# Side-chain changes in a nanobody modelled against UPF0102 protein HRM2_30940

The surface that the nanobody covered on HRM2_30940, a UPF0102 protein from Desulfobacteraceae, consisted of one face of a helix and the edge of a neighbouring β-hairpin. Nothing here was measured: every structure and outcome is a prediction.

Target sequence: MENQKQRLGRLAEDAAQAFLENQGFTIVERNYRTRVAEIDIVAKEAETLVFVEVKARGAFSRGGPREAVSLAKQQKIILGARFFLMERGLVDVRVRFDVVAVYEENNAFRIELIRNAFQTD

Starting nanobody: QVQLQESGGGLVQPGGSLRLSCAASGFTPSISAMGWFRQAPGKEREFVAASSLRDGSTNYADSVKGRFTISTDNAKNTVYLQMNSLNSGDTAVYYCAAGIVTYPGGLPLWIFQYWGQGTQVTVSS

Predicted structure:
């Protein structure tokens, strides 16, 4: 049986997807996994391929929603993005790393998009 | 461009009532929910109430159930919050919000992304 934290995490990703679609993003893939990395959402905004980390805040969050993604997590996401590009044969594609902060309370979600939350350089 | 303007805030005694209004403009066809959040000094913004523009279904925070009523006038793109039996814990800036409601797996998922400037409600004896 899914516990409350797992349920809220899943709902936060669903909310992030719906939000991005409403903002004009096209969702390419959810929960892209490699042996060493996982990317919550791969999307496109115009010509830019966007790798999205979903951070949920609620009773289960230990950090603030604006707390930066750790350097270790950033490196894993960047590695996952490189595998994604390689697998799809994508070259010379503009890429961006975004965070969607999701605040949950009483079955409602407040969502904040943080564009360009970290870079490869 | 989506714009939300709240009105109706003010000072009220405990046990009193107040009605907030939020006029909306610039809605895209995908917007299907309106609601209210509030933020007390030193606290994070919290959910209060929401209503679906499609079927009128509602969602309320536990702290306001039975005391607050959300309603809409779709012809005027306006949402209202009737607040009764007010207490000091209701003192906050109240924000109108707009977004969508979707039903993944048959349960409502309320998602808000557009915000008004806020209106102050102060409950003091």
């Amino acid at each position: 049986m899914e516990n409350q934290k797992q349920r809220l995490g899943r709902l936060a990703e669903d909310a992030a997807q719906a939000f991005l679609e409403n903002q004009g993003f096209t969702i390419v893939e959810r929960n892209y996994r490699t042996r060493v990395a996982e990317i919550d959402i791969v999307a496109k905004e115009a010509e830019t391929l966007v790798f999205v980390e979903v951070k949920a805040r609620g009773a289960f969050s230990r950090g603030g929603p604006r707390e930066a993604v750790s350097l270790a997590k950033q490196q894993k996401i960047i590695l996952g993005a490189r595998f994604f590009l390689m697998e799809r044969g994508l070259v010379d594609v503009r890429v961006r790393f975004d965070v969607v902060a999701v605040y949950e309370e009483n079955n409602a979600f407040r969502i904040e998009l943080i564009r360009n939350a970290f870079q490869t350089d | 461009q989506v714009q939300l303007q709240e009105s109706g805030g003010g000072l009220v005694q405990p046990g009193g009532s107040l009605r907030l209004s939020c006029a909306a403009s610039g809605f895209t066809p995908s917007i299907s929910a309106m609601g209210w959040f509030r933020q007390a000094p030193g606290k994070e913004r919290e959910f209060v109430a929401a209503s679906s523009l499609r079927d009128g279904s509602t969602n309320y925070a536990d702290s306001v159930k039975g005391r607050f009523t959300i309603s809409t006038d779709n012809a005027k793109n306006t949402v209202y919050l009737q607040m009764n039996s007010l207490n000091s814990g209701d003192t906050a800036v109240y924000y109108c919000a707009a977004g969508i409601v979707t039903y993944p797996g048959g349960l409502p998922l309320w998602i808000f992304q557009y915000w008004g400037q806020g209106t102050q409600v102060t409950v003091s004896s």

Numbering runs sequentially along each chain, without an antibody scheme. In the starting model, the binder's CDR3 loop paired backbone to backbone with target strand residues F109 and I111 and laid side chains against the helix from L11 to F19. Binder framework residues F37, R45 and W115 rested against target R110. Each step modified the current lead, the best design so far, and was compared with it.

## The groove between helix and strand

The first step changed S to Y at position 30 and L to Y at position 109, and scored below the starting design. In CDR1, binder S30 had hydrogen-bonded to target N22, which the tyrosine only grazed. In CDR3, L109 had touched target L11, D14, A15 and F109, whereas Y109 kept only L11 and F109. Either loss could have contributed.

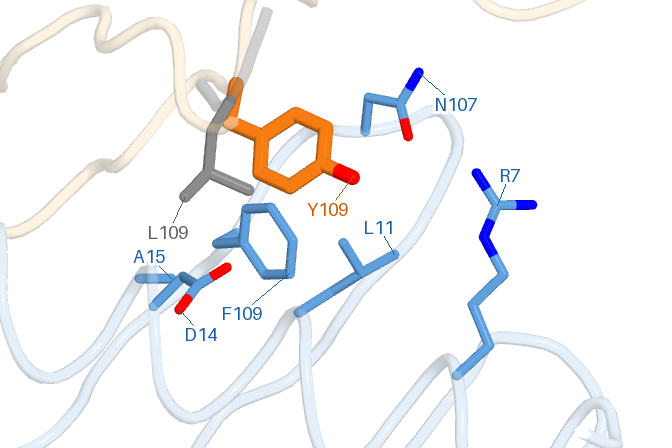
L to Y at position 109 near target L11, D14, A15 and F109, with the old side chain gray, the new one orange and target residues blue. Only one of the repeated predictions is pictured each time, with dashes for its possible hydrogen bonds; a bond that most other predictions lack is treated as absent in the text.

Changing W to Y at position 110 together with I to A at position 111 was expected to hurt. Binder W110 had lain against target A108 and paired with the F109 backbone, while binder I111 had contacted target A15 and I111. The variant could not be placed reliably, leaving the cause open.

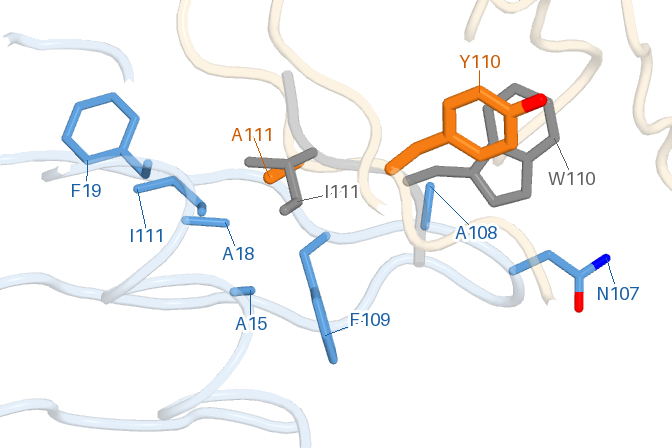
W to Y at position 110 and I to A at position 111, with target A15, A108, F109 and I111.

With I to K at position 100 and P to M at position 104, the design came out behind in the prediction. Binder I100 had packed against target A18, but lysine merely brushed A18 and N22. M104 pressed on target D14, which proline had hardly reached, while binder L109 lost D14 and A15. A charged side chain may have suited the nonpolar A18 poorly, though the changes were not separated.

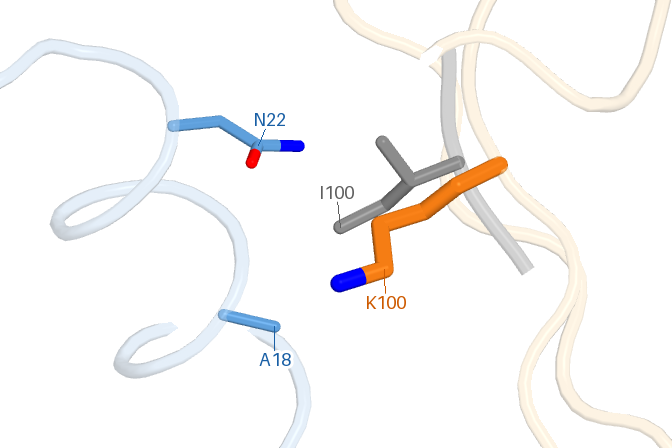
I to K at position 100, beside target A18 and N22.

For I to M at position 111 alone, the predicted effect was negative. Methionine kept target A15 and I111 and also reached A18 and F109. The added contacts did not explain the result; the cost of ordering a flexible chain is one possibility.

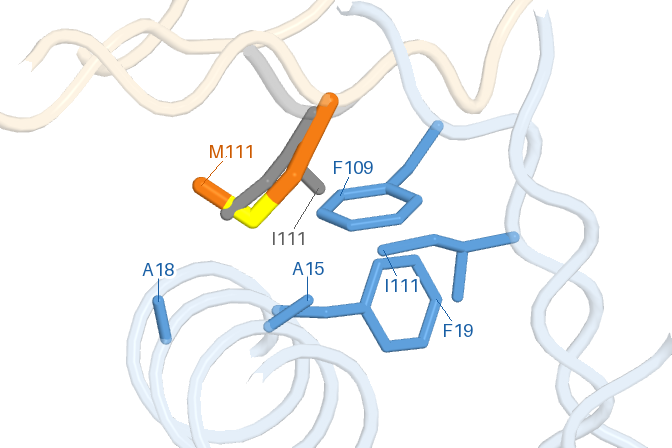
I to M at position 111, among target A15, A18, F109 and I111.

A step combining L to E at position 109 with I to S at position 111 scored far below the current lead, which was still the starting design. No dependable pose emerged. Both original side chains had met largely nonpolar groove residues, so burying polar groups was probably costly, and glutamate may also have been repelled by target D14.

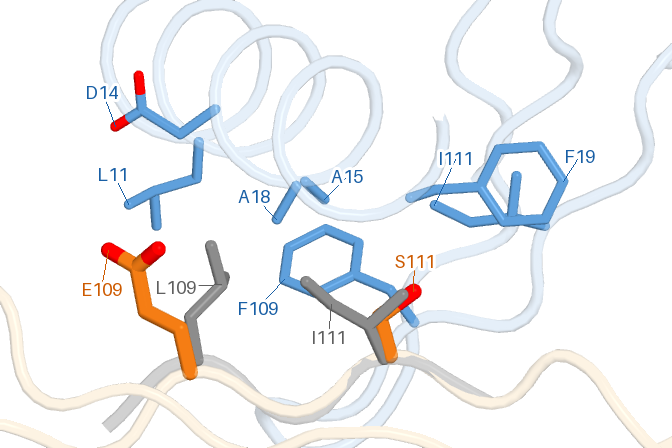
L to E at position 109 and I to S at position 111, laid onto the earlier design's pose near target L11, D14, A15 and I111.

## The helix face and adjoining strand

Q to Y at position 113 came out ahead in the prediction and was carried forward. Glutamine had packed against target F19. Tyrosine retained that contact and added both packing and a hydrogen bond with target N22. An aromatic ring plausibly suited this meeting of a phenylalanine and a polar helix residue.

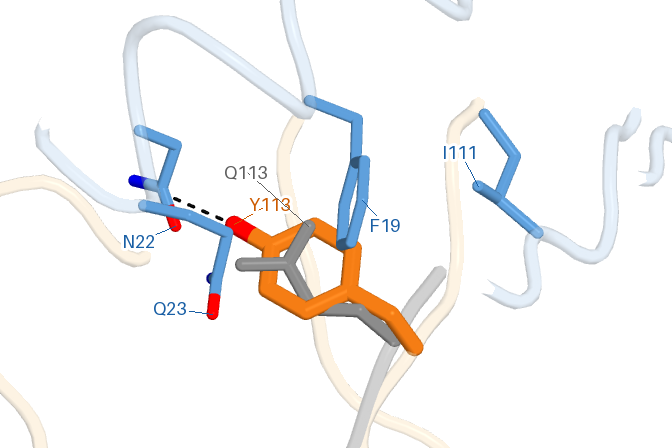
Q to Y at position 113, beside target F19 and N22.

The change of F to W at position 112 was expected to hurt severely. Binder F112 had formed backbone hydrogen bonds with target F109 and I111, but the tryptophan variant had no trustworthy placement. The larger ring may have left too little room for the strands to pair.

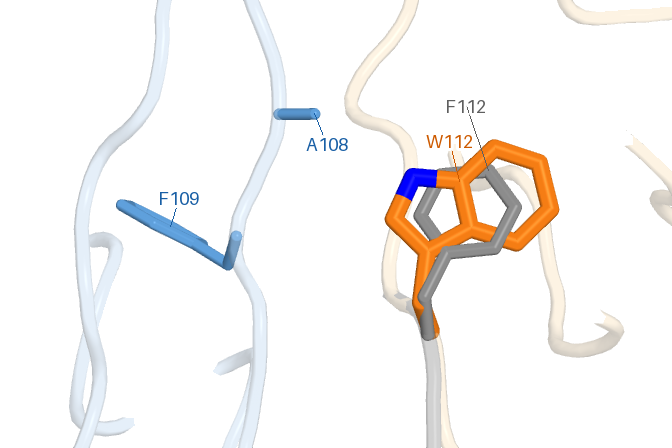
F to W at position 112, next to target A108 and F109.

T to I at position 102 scored above the current lead and replaced it. Threonine had scarcely reached target A18, whereas isoleucine packed against it, and binder P104 now met target L11. Exchanging a hydroxyl for hydrocarbon probably gave the alanine's methyl group a better partner.

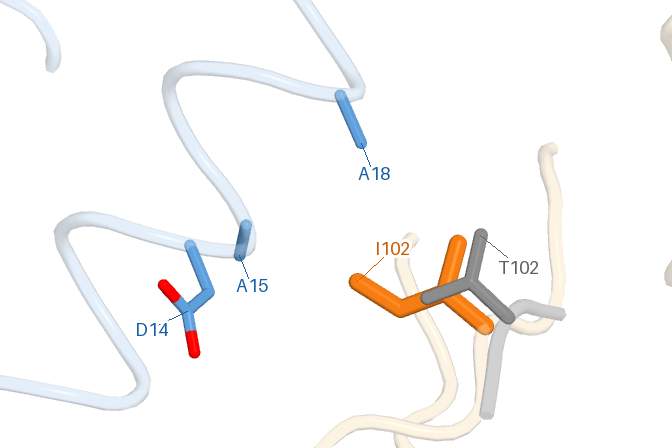
T to I at position 102, facing target D14, A15 and A18.

L to Y at position 109, paired with I to M at position 111, came out far behind in the prediction. Y109 kept target L11 and F109, gained N107 and hydrogen-bonded to R7, while M111 added target F109. However, binder I100 and I102 both lost target A18, and P104 lost L11. The substitutions seemed to gain local contacts at the expense of the loop's fit along the helix.

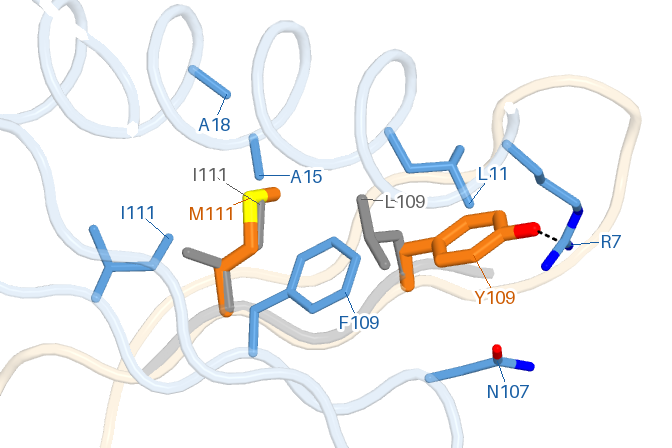
L to Y at position 109 and I to M at position 111, with target R7, L11, A15, F109 and I111.

The predicted effect of G to D at position 105 with I to L at position 111 was positive, and both entered the current lead. Glycine had made no lasting contact, whereas aspartate formed salt bridges with target R7 and R10. Leucine kept target A15 and I111 and added F109; binder F112 also gained target A108, and Y113 gained target I111. Charge pairing and closer packing were both plausible causes, and neither change was tested alone.

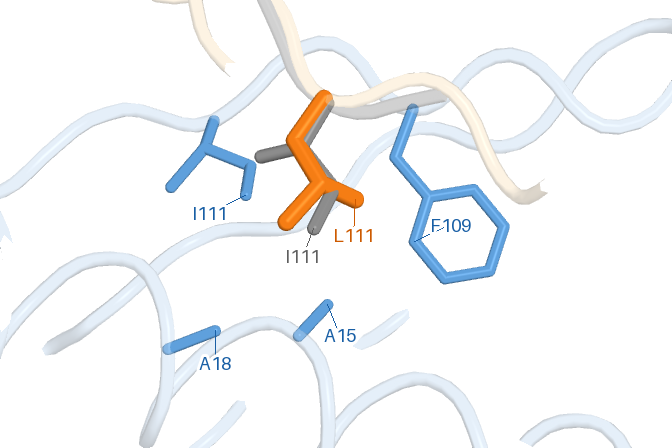
I to L at position 111, among target A15, A18, F109 and I111.

## CDR3 along the hairpin edge

W to Y at position 110, now alone, scored level with the current lead and was not retained. Like tryptophan, tyrosine packed against target A108 and paired with the backbone of N107 and F109. Some contacts elsewhere lapsed, as did the close approach of binder E46 to the like-charged target E105. This tolerance cast suspicion on the alanine in the earlier pairing, although the background differed.

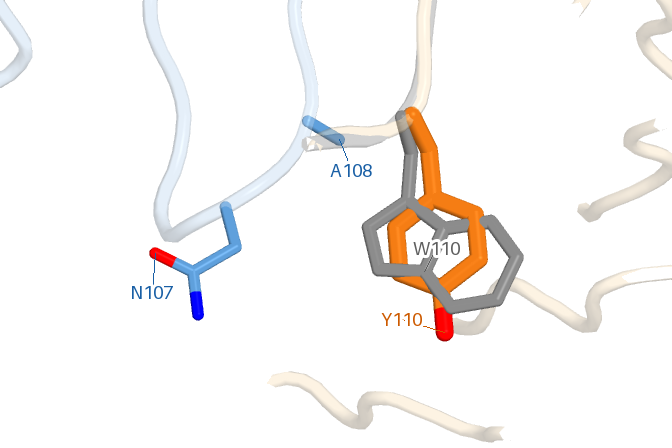
W to Y at position 110, beside target N107 and A108.

L to A at position 109 was expected neither to help nor to hurt, so leucine stayed. Alanine gave up target L11 and N107 but kept F109, while binder N59 and Y60 gained hydrogen bonds to target N106. Leucine's bulk was apparently dispensable, or these bonds compensated.

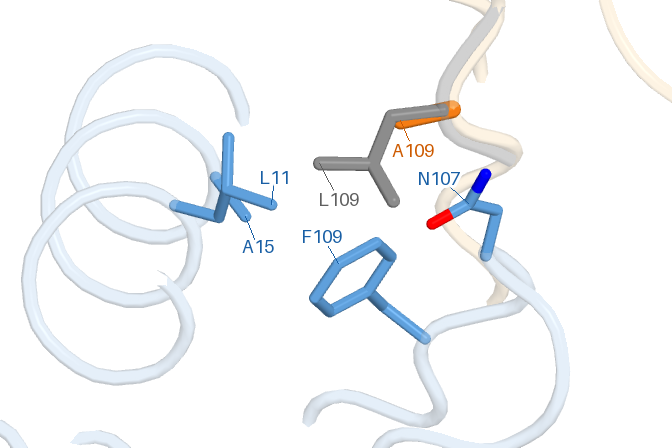
L to A at position 109, near target L11, N107 and F109.

Combining L to W at position 109 with F to L at position 112 had a negative predicted effect. W109 added target E104 to leucine's contacts, and L112 preserved the backbone pairing but lost target A108. Every variant with an aromatic residue at binder position 109 fared worse, suggesting crowding, though each carried a second change.

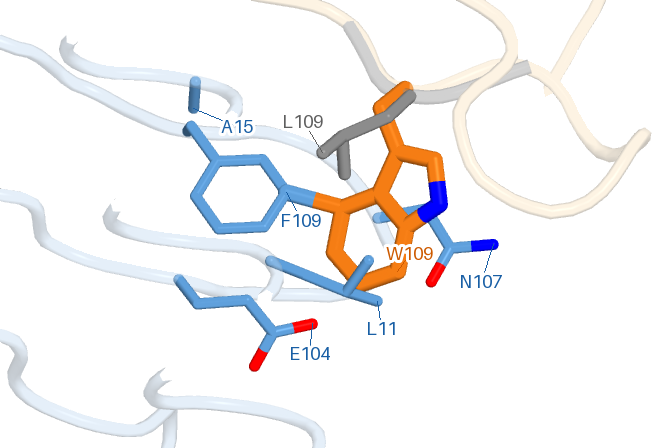
L to W at position 109, with target L11, E104, N107 and F109.

## Packing against the helix

L to F at position 111 scored far below the current lead. Phenylalanine touched the same target residues, A15, F109 and I111, yet binder I100 lost target A18 and N22, and I102 lost A18. A new hydrogen bond from binder T28 to target N22 did not compensate. The ring probably wedged the loop away from the helix.

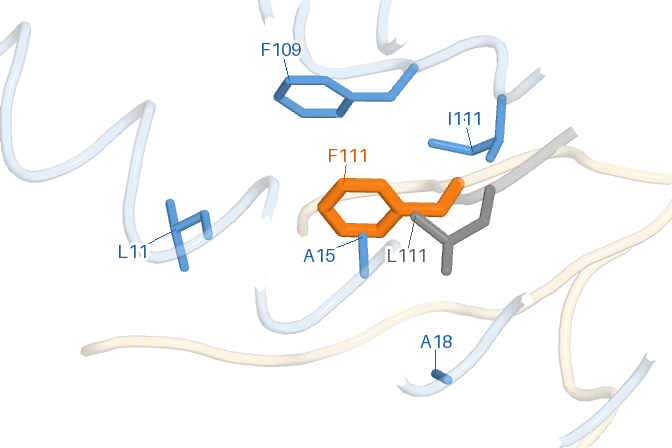
L to F at position 111, among target A15, A18, F109 and I111.

For I to Y at position 102, the predicted effect was strongly negative. Tyrosine traded packing on target A18 for a hydrogen bond to the A15 backbone. Binder I100 also lost target A18 and N22, although Y113 gained packing on N22. The ring appeared too large for the snug fit that isoleucine had offered.

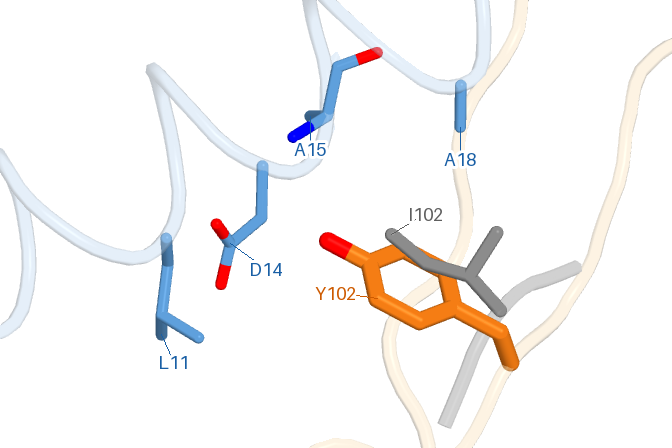
I to Y at position 102, facing target D14, A15 and A18.

L to A at position 111 came out behind in the prediction. Alanine kept target I111 but no longer reached A15 or F109, and contacts shifted elsewhere, with binder F47 losing target E105. It probably left underfilled a space that phenylalanine had overfilled.

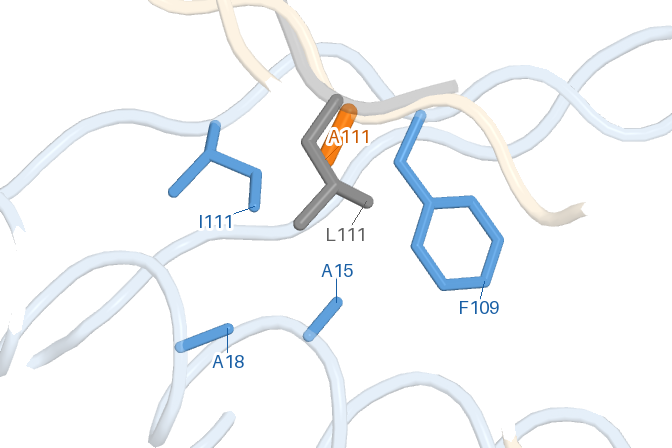
L to A at position 111, with target A15, F109 and I111.

## The rim around target N22

F to L at position 112 with Y to F at position 113 scored about the same as the current lead, and neither was kept. L112 again held the backbone pairing without target A108. F113 lost the hydrogen bond to target N22 but packed against F19, N22 and I111. Unless the changes offset each other, the ring at 113 mattered more than its hydroxyl.

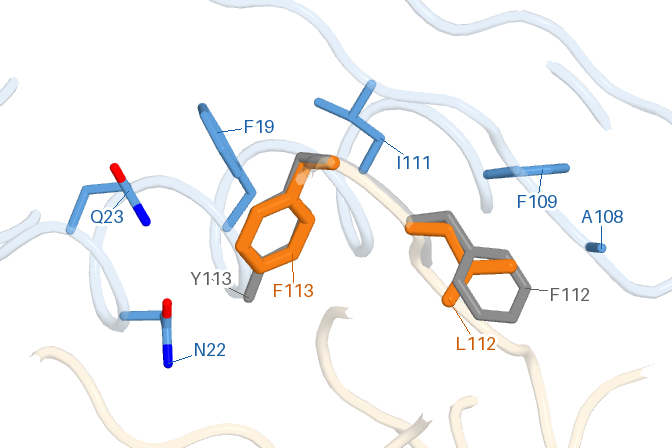
F to L at position 112 and Y to F at position 113, with target F19, N22, A108 and I111.

S to Y at position 30, taken alone, had a neutral predicted effect and was not adopted. Both residues hydrogen-bonded to target N22 through their own backbone, which would explain why the side chain mattered little. This pointed tentatively to Y109 as the liability in the first step.

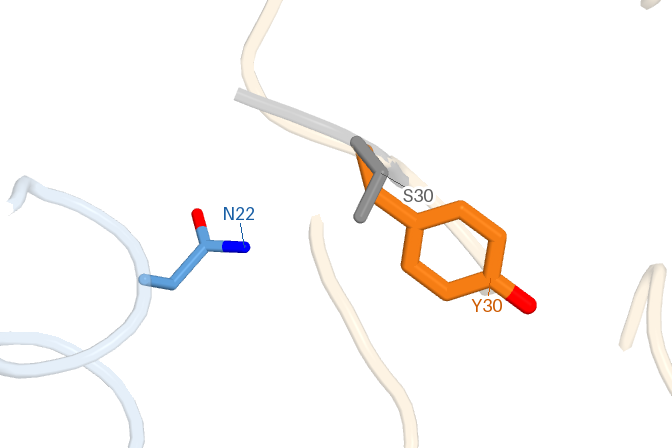
S to Y at position 30, beside target N22.

## What the target surface favored

The best design scored far above the start and had a confidently predicted interface. It carried T to I at position 102, G to D at position 105, I to L at position 111 and Q to Y at position 113.

Final nanobody: QVQLQESGGGLVQPGGSLRLSCAASGFTPSISAMGWFRQAPGKEREFVAASSLRDGSTNYADSVKGRFTISTDNAKNTVYLQMNSLNSGDTAVYYCAAGIVIYPDGLPLWLFYYWGQGTQVTVSS

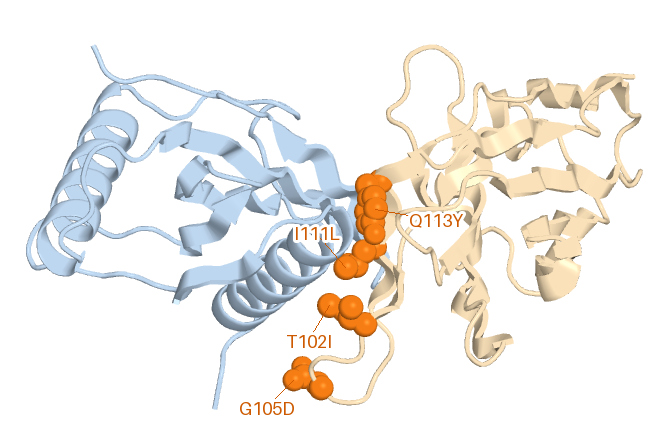
The final complex, with the target pale blue, the binder pale orange and side chains that differ from the start as orange spheres.

The predictions favored a CDR3 whose residues 110 to 112 paired with the target's strand edge while its side chains covered the helix. Binder position 111 called for a medium, branched aliphatic residue against target A15, F109 and I111. Isoleucines at 100 and 102 suited target A18, and an aromatic ring at 113 suited F19 and N22. Aspartate at 105 complemented target R7 and R10, although its benefit was seen only alongside L111. Tyrosine at 30 or 110 and alanine at 109 were tolerated.

The changes to avoid were tryptophan at binder position 112, tyrosine at 102, and phenylalanine, methionine or alanine at 111. Aromatic residues at 109, lysine at 100 and polar groups in the groove were also disfavored, on the weaker evidence of paired changes. Above all, the predictions favored keeping the loop seated on target A18, since new hydrogen bonds did not make up for losing that packing.